Side-chain requirements of a nanobody directed at the UPF0738 protein AMD01_00695

A threonine that offers both its backbone and its hydroxyl group for hydrogen bonding marks the site examined on the UPF0738 protein AMD01_00695 from Bacillaceae. It lies on a strand flanked by loops and helices. All structures and effects described here come from comparing computed predictions, and none is measured.

Target sequence: MQKRIEVKKSHSDQDTVYLTSELFDGEITQASATGQMITDSDHVSFIYLVDINDQFTYVSLTKEVWPHLKEVLTHNKNVKLTINDTEIELPGVKEELSYLVENIEGNANYGDDMVNEVERVFLDKEEQ

Starting nanobody: QVQLVETGGGLVQPGGSLRLSCTASGFTFGDYIMNWVRQAPGKGLEWLSSILHNGGVSWYADSVKGRFTISRDNAKNTLYLQMNSLQPDDTAVYFCAKSAGNDISPGMDYWGQGTQVTVSS

Predicted structure:
């Protein structure tokens, strides 16, 4: 069973978006970014896959951080993630997120909530 | 039309090995998470393994971890399951299933007809 941790806190500076996850239960002996992103449309979130202690963890990027994720696409910012006291770089976010946004646009397979929110935030499509 | 066709099932003795294949058509195979699921006689569906669209990450149910290996060849639109150290409890119909996108939910939208694996003396 895959562990899941949520990221609801973010801030940015000129070059970098900083993400802070909820606490990971247990000691972190190693953590490495996979460079791979997927989605979780039922929770209206993007997932970055991180290898923690030789097991993959779903790092859920919730809607609260999507405005900062948009800055990665529009301003080509780097991404860093803090899990407990460990900071790692998240490579590939611009490429993976761009691919996912394109794939989600107008695609009913992802469900109305995911499609509508992705289009609103990342593609500037206003809804009432 | 999405189609998934499993092959490679059969009768095998305990401790034996089988390799299942699933040939996909009707969609861009390399854009989707693919899955193996099985159903033992009189039981519900059991998820076994998933693999990312590009093959970069795969993961397994505890019941098969270390014995089964999922892989894919996107150039051939084919998903594989290598099954080693088979036991009688592995007897089931094995299904290839497509996720709805590069998404861990809402789950799997298209399934093959399944291939029977029987592990018996």
């Amino acid at each position: 069973m895959q562990k899941r941790i949520e990221v609801k806190k973010s801030h940015s500076d000129q070059d970098t978006v900083y993400l802070t996850s909820e606490l990971f239960d247990g000691e972190i002996t190693q953590a490495s970014a996979t460079g791979q992103m997927i989605t979780d449309s039922d929770h209206v979130s993007f997932i970055y896959l991180v290898d923690i202690n030789d097991q993959f963890t779903y790092v859920s990027l919730t809607k609260e951080v999507w405005p900062h994720l948009k800055e990665v696409l529009t301003h080509n910012k780097n991404v860093k993630l803090t899990i407990n006291d460990t900071e790692i770089e998240l490579p590939g976010v611009k490429e993976e997120l761009s691919y996912l946004v394109e794939n989600i646009e107008g695609n009913a397979n992802y469900g109305d909530d995911m499609v509508n929110e992705v289009e609103r935030v990342f593609l500037d499509k206003e809804e009432q | 039309q999405v189609q998934l066709v499993e092959t490679g099932g059969g009768l095998v003795q305990p401790g034996g090995s089988l390799r299942l294949s699933c040939t996909a058509s009707g969609f861009t195979f390399g854009d989707y998470i693919m899955n193996w699921v099985r159903q033992a006689p009189g039981k519900g569906l059991e998820w076994l393994s998933s693999i990312l669209h590009n093959g970069g990450v795969s993961w397994y149910a505890d019941s098969v971890k270390g014995r089964f290996t999922i892989s894919r060849d996107n150039a051939k639109n084919t998903l594989y399951l290598q099954m080693n150290s088979l036991q009688p409890d592995d007897t089931a119909v094995y299904f290839c299933a497509k996720s709805a996108g590069n998404d861990i939910s809402p789950g799997m939208d298209y399934w093959g007809q399944g291939t029977q694996v029987t592990v018996s003396s």

Residues are numbered sequentially along each chain, without an antibody scheme. In the starting model, the binder's CDR3 loop pairs with the backbone of target Thr39, CDR2 covers target Gln36 and its neighbours, and CDR1 reaches target Tyr99. Each round mutates the reference, the best design so far, and is judged against it.

For the Ile104Gly variant, the predicted affinity declines sharply. In CDR3, Ile104 rests against target Ile38, Asp40 and Tyr58 while its backbone bonds to that of Thr39. The variant cannot be placed reliably, but glycine presumably forfeits this packing and loosens the paired backbone.

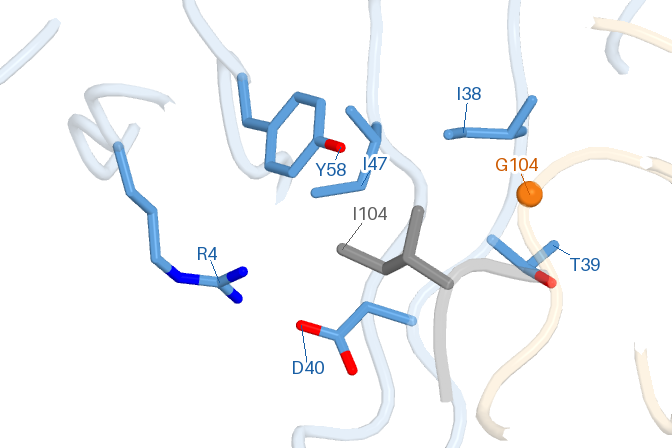
Ile104Gly is overlaid on the reference pose near target Ile38, Asp40 and Tyr58, with the old side chain gray, the new residue orange and target residues blue. These views use one predicted model apiece and draw its polar contacts as dashes; only those that persist from model to model count as bonds in the text.

The next change is Asp103Ala/Ser105Val, and the modelled hold on the target is much looser. Binder Asp103 hydrogen-bonds to target Thr39 and Ser41, and binder Ser105 to target Asp40 and the backbone of Ser41 and Asp42. No dependable pose emerges. Neither new side chain can form such bonds, although their shares of the loss are unknown.

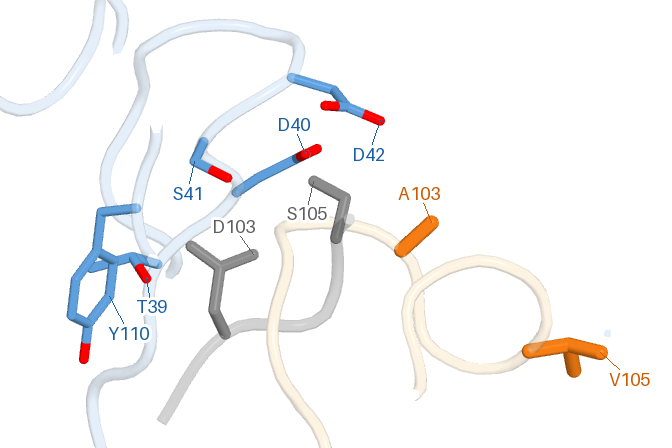
Asp103Ala/Ser105Val is overlaid on the reference pose beside target Thr39, Asp40, Ser41 and Asp42.

Variant Val57Leu/Ile104Tyr shows a loss in computed affinity. Val57 of CDR2 lies against target Thr34, Gln36, Leu49 and Phe56, so both mutations enlarge side chains that are already well surrounded. Crowding is plausible, but the variant's geometry is uncertain.

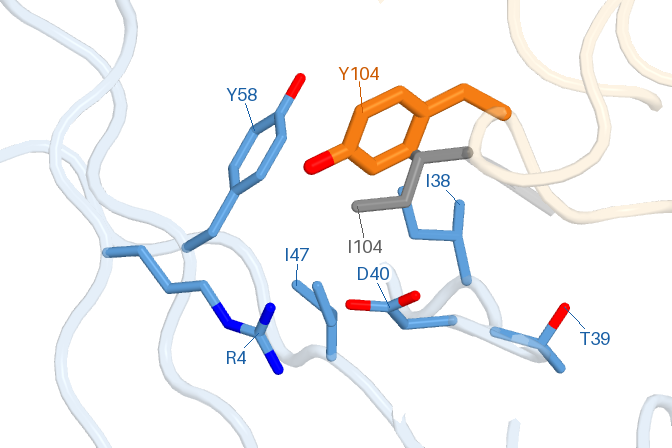
Ile104Tyr is shown with target Ile38, Asp40, Ile47 and Tyr58.

Following Trp59Leu/Asp103Leu, predicted binding is greatly reduced. Trp59 of CDR2 contacts target Gln2 and hydrogen-bonds to Tyr58. Leucine can supply neither that bond nor those of binder Asp103, and without a trustworthy pose the two effects remain entangled.

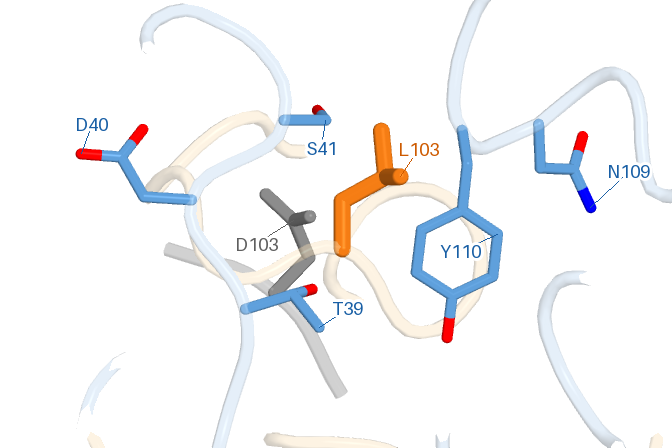
Asp103Leu is overlaid on the reference pose near target Thr39, Ser41 and Tyr110.

For the Asn54Asp/Trp59Tyr variant, the expected affinity declines. Asn54 of CDR2 hydrogen-bonds to target Gln36. Aspartate replaces its donor group with a charge, while tyrosine shifts the polar atom that faced target Tyr58. Either could matter, as the complex is too uncertain to interpret.

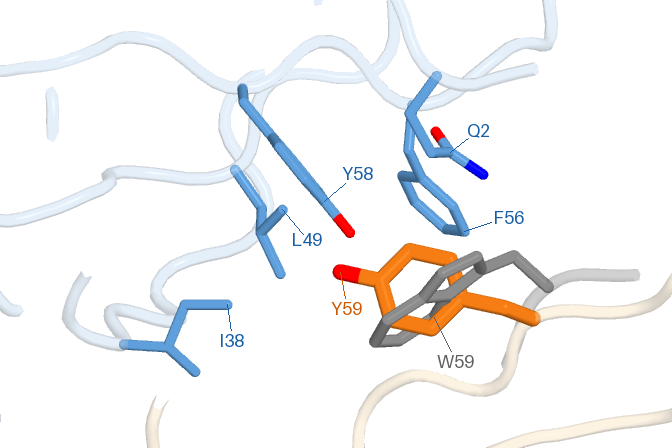
Trp59Tyr is shown among target Gln2, Leu49, Phe56 and Tyr58.

With Asp31Asn/Asn102Asp, the modelled hold is looser. Asp31 of CDR1 hydrogen-bonds to target Tyr99. Asn102 of CDR3 bonds to the backbone of target Met37 and lies against Ile38 and Leu100. A charge may be unwelcome beside these nonpolar residues, though the variant has no reliable pose and neither mutation is tested alone.

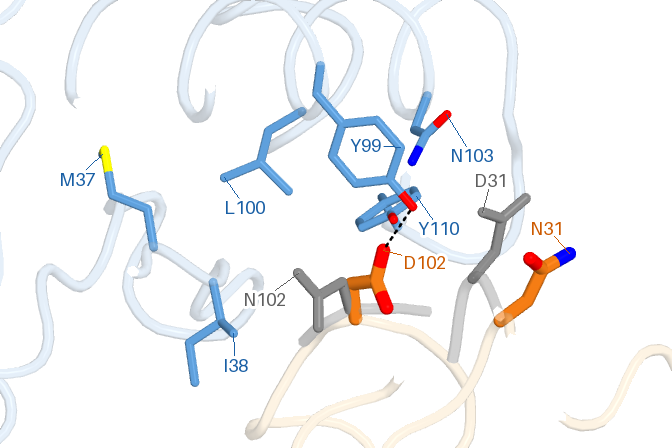
Asp31Asn/Asn102Asp is shown with target Met37, Ile38, Tyr99 and Leu100.

Variant Gly101Ile shows a large gain in predicted affinity and becomes the reference. The CDR3 glycine only grazes target Tyr110, whereas isoleucine packs against both Asn109 and Tyr110. The likely benefit is nonpolar surface buried against this helical patch, perhaps with a stiffer loop. Elsewhere, binder Asn102 gains packing and a hydrogen bond with target Tyr99, which binder Asp31 now engages through its backbone instead. Binder Ile33 and Leu52 lose contact with target Ile38 and Leu49, respectively.

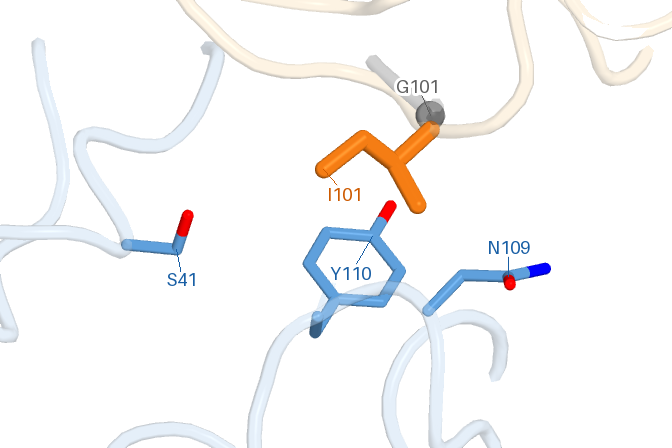
Gly101Ile is shown beside target Ser41, Asn109 and Tyr110.

Following Asp103Thr, computed binding is greatly reduced. The aspartate sits near the like charge of target Asp40, yet removing that repulsion brings no net benefit. The variant cannot be positioned with confidence, but the result suggests that the carboxylate suits target Thr39 and Ser41 better than a hydroxyl on a branched side chain does.

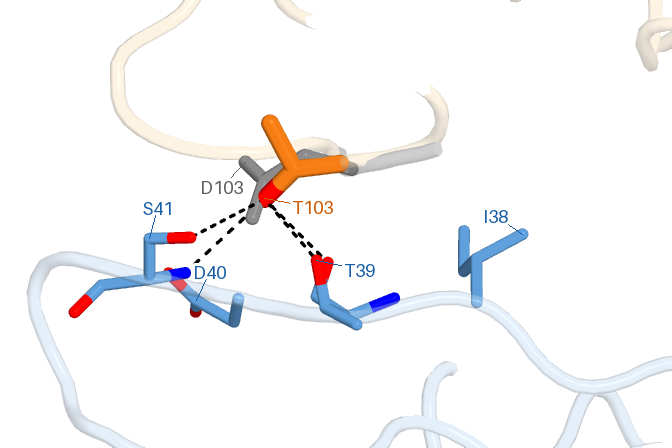
Asp103Thr is shown with target Thr39, Asp40 and Ser41.

For the Gly56Arg/Asp103Ile variant, the predicted affinity declines steeply. Gly56 of CDR2 has only marginal contact with target Gln36, and the arginine's placement is unresolved. Isoleucine cannot make the side-chain hydrogen bonds of binder Asp103, which may suffice to explain the loss.

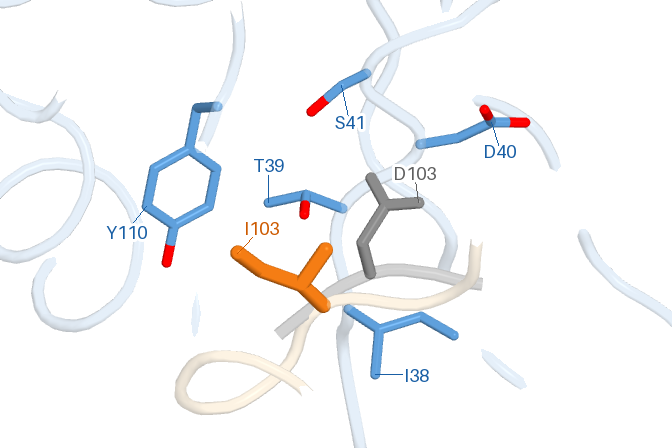
Asp103Ile is shown near target Thr39, Asp40, Ser41 and Tyr110.

With Asp31Gly/Trp59Leu, the modelled hold is tighter, and both mutations are carried forward. Glycine preserves the backbone hydrogen bond to target Tyr99, which needs no side chain. The tryptophan, which by this round rests on target Leu49, gives way to a leucine against target Phe56. Binder His53 gains a hydrogen bond to target Glu96 and binder Leu52 packs against target Ile38, while binder Val57 and Asn102 lose packing with target Leu49 and Tyr99, respectively. Neither mutation can be credited alone, but the result suggests that Asp103Leu was the main liability when paired with Trp59Leu earlier.

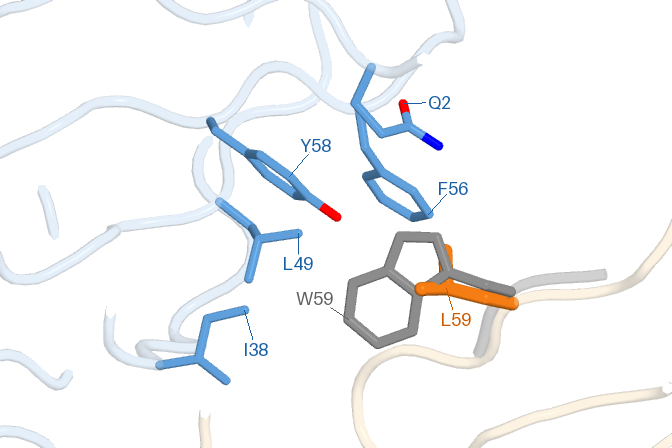
Trp59Leu is shown among target Gln2, Leu49, Phe56 and Tyr58.

Variant Ile104Leu shows a loss in expected affinity. Leucine keeps the isoleucine's contacts and adds target Ile47, so the contacts do not explain the result. Isoleucine's branching near the backbone may better favor the extended conformation that pairs with target Thr39.

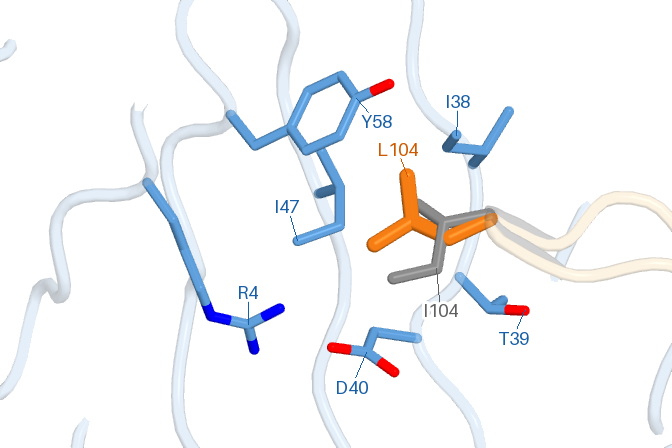
Ile104Leu is shown with target Arg4, Ile38, Asp40, Ile47 and Tyr58.

Following Leu59Glu/Ile104Leu, predicted binding is reduced. Glutamate trades packing against target Phe56 for a hydrogen bond to Tyr58. Binder Leu104 again reaches target Ile47, and binder Asp103 adds packing with target Ser41. Since Ile104Leu is unfavorable alone, the glutamate's own effect is unclear.

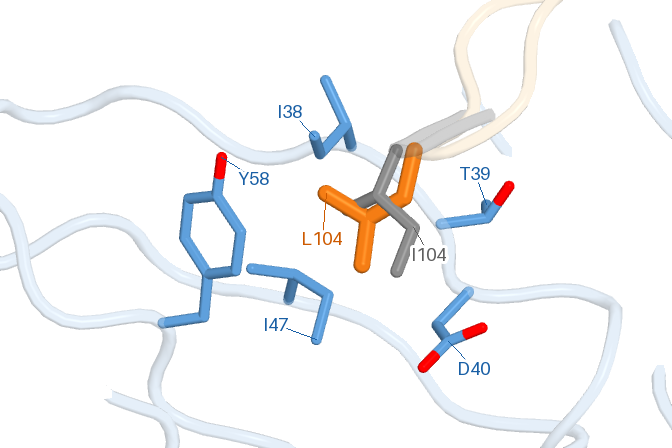
Ile104Leu is shown beside target Ile38, Thr39, Ile47 and Tyr58.

For the Leu52Phe/Asp103Thr variant, the computed affinity declines. In CDR2, phenylalanine retains contact with target Gln36 and Ile38 and adds Leu49, and neighbouring binder residues gain contacts too. Threonine still hydrogen-bonds to target Thr39 and Ser41, but binder Asn102 loses a bond to target Asn103, and binder Ile104 leaves target Ile38. Keeping the aspartate's partners therefore seems insufficient, perhaps because CDR3 sits differently.

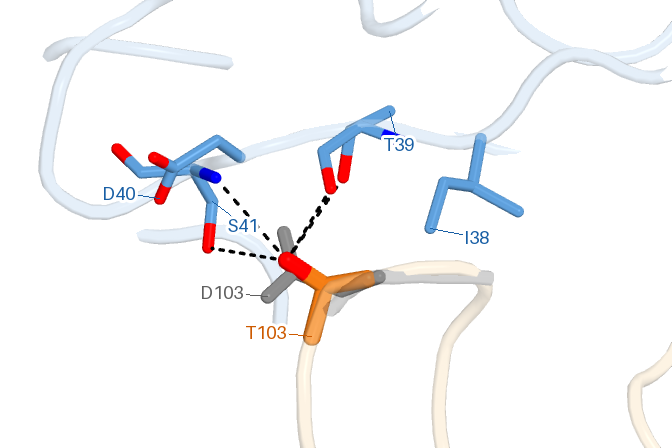
Asp103Thr is shown against target Ile38, Thr39, Asp40 and Ser41.

With Ser58Tyr/Asp103Trp, the modelled hold is much looser. Ser58 of CDR2 only brushes target Phe56, whereas the tryptophan puts a bulky ring in place of a small, hydrogen-bonded group. The latter is the likelier cause given earlier rounds, although no credible pose is available to confirm it.

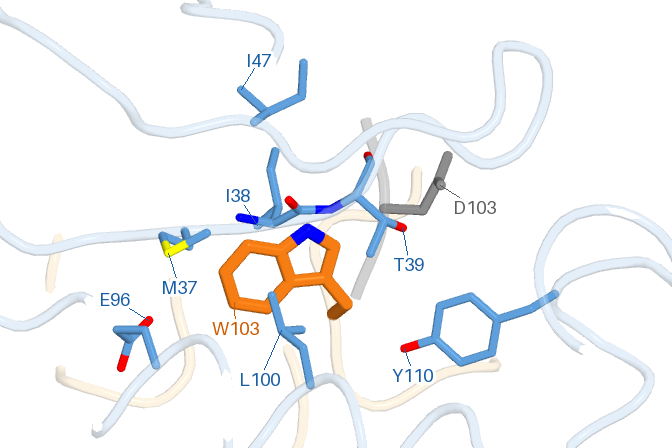
Asp103Trp is overlaid on the reference pose with target Met37, Ile38, Thr39 and Tyr110.

Variant Tyr32Trp/His53Arg shows a gain in predicted affinity and becomes the reference. The CDR1 tyrosine scarcely reaches target Tyr99 and Asn103, whereas the larger tryptophan packs against Asn103. In CDR2, arginine keeps the histidine's contact with target Tyr99, turns the hydrogen bond with Glu96 into a salt bridge, and bonds to the Met37 backbone. Binder Asp103 also gains contacts with target Asp40, while binder Leu59 leaves target Phe56. Longer reach and complementary charge plausibly both help, but their contributions are not separated.

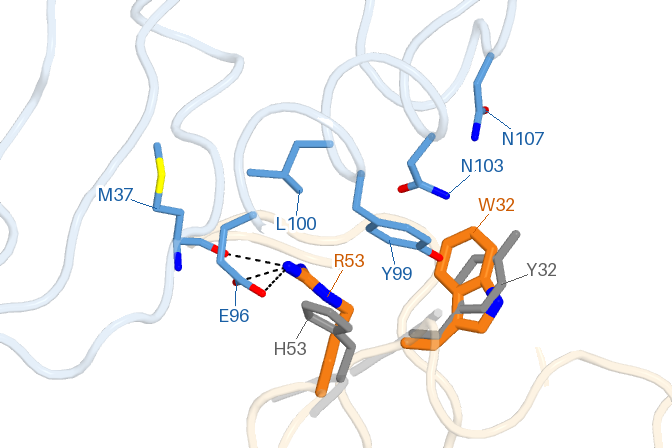
Tyr32Trp/His53Arg is shown with target Met37, Glu96, Tyr99 and Asn103.

The best design of the series carries Asp31Gly/Tyr32Trp/His53Arg/Trp59Leu/Gly101Ile. Its interface is modelled with confidence, and its predicted binding is far better than that of the starting nanobody.

Its sequence is: QVQLVETGGGLVQPGGSLRLSCTASGFTFGGWIMNWVRQAPGKGLEWLSSILRNGGVSLYADSVKGRFTISRDNAKNTLYLQMNSLQPDDTAVYFCAKSAINDISPGMDYWGQGTQVTVSS

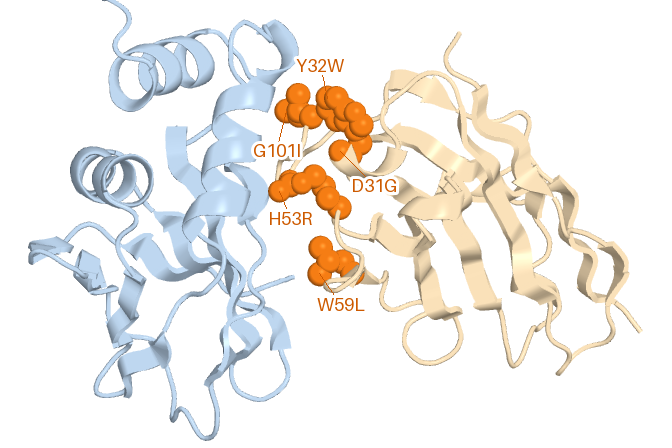
The whole complex is shown with the target pale blue, the binder pale orange and the side chains that differ from the start as orange spheres.

The predictions favor a binder whose CDR3 pairs with the strand at target Thr39, with isoleucine at binder position 101 covering target Asn109 and Tyr110, aspartate at 103 bonding to target Thr39 and Ser41, and isoleucine at 104 against target Ile38 and Tyr58. On the weaker evidence of paired mutations, they also favor binder Arg53 opposite target Glu96 and binder Trp32 against target Asn103, accept Gly31 and Leu59 in the binder, and support keeping its Asn102 and Ser105. They weigh against leaving binder position 101 without a side chain, shrinking, enlarging or rebranching Ile104, and exchanging Asp103 for threonine or a nonpolar residue, despite the like charge beside it.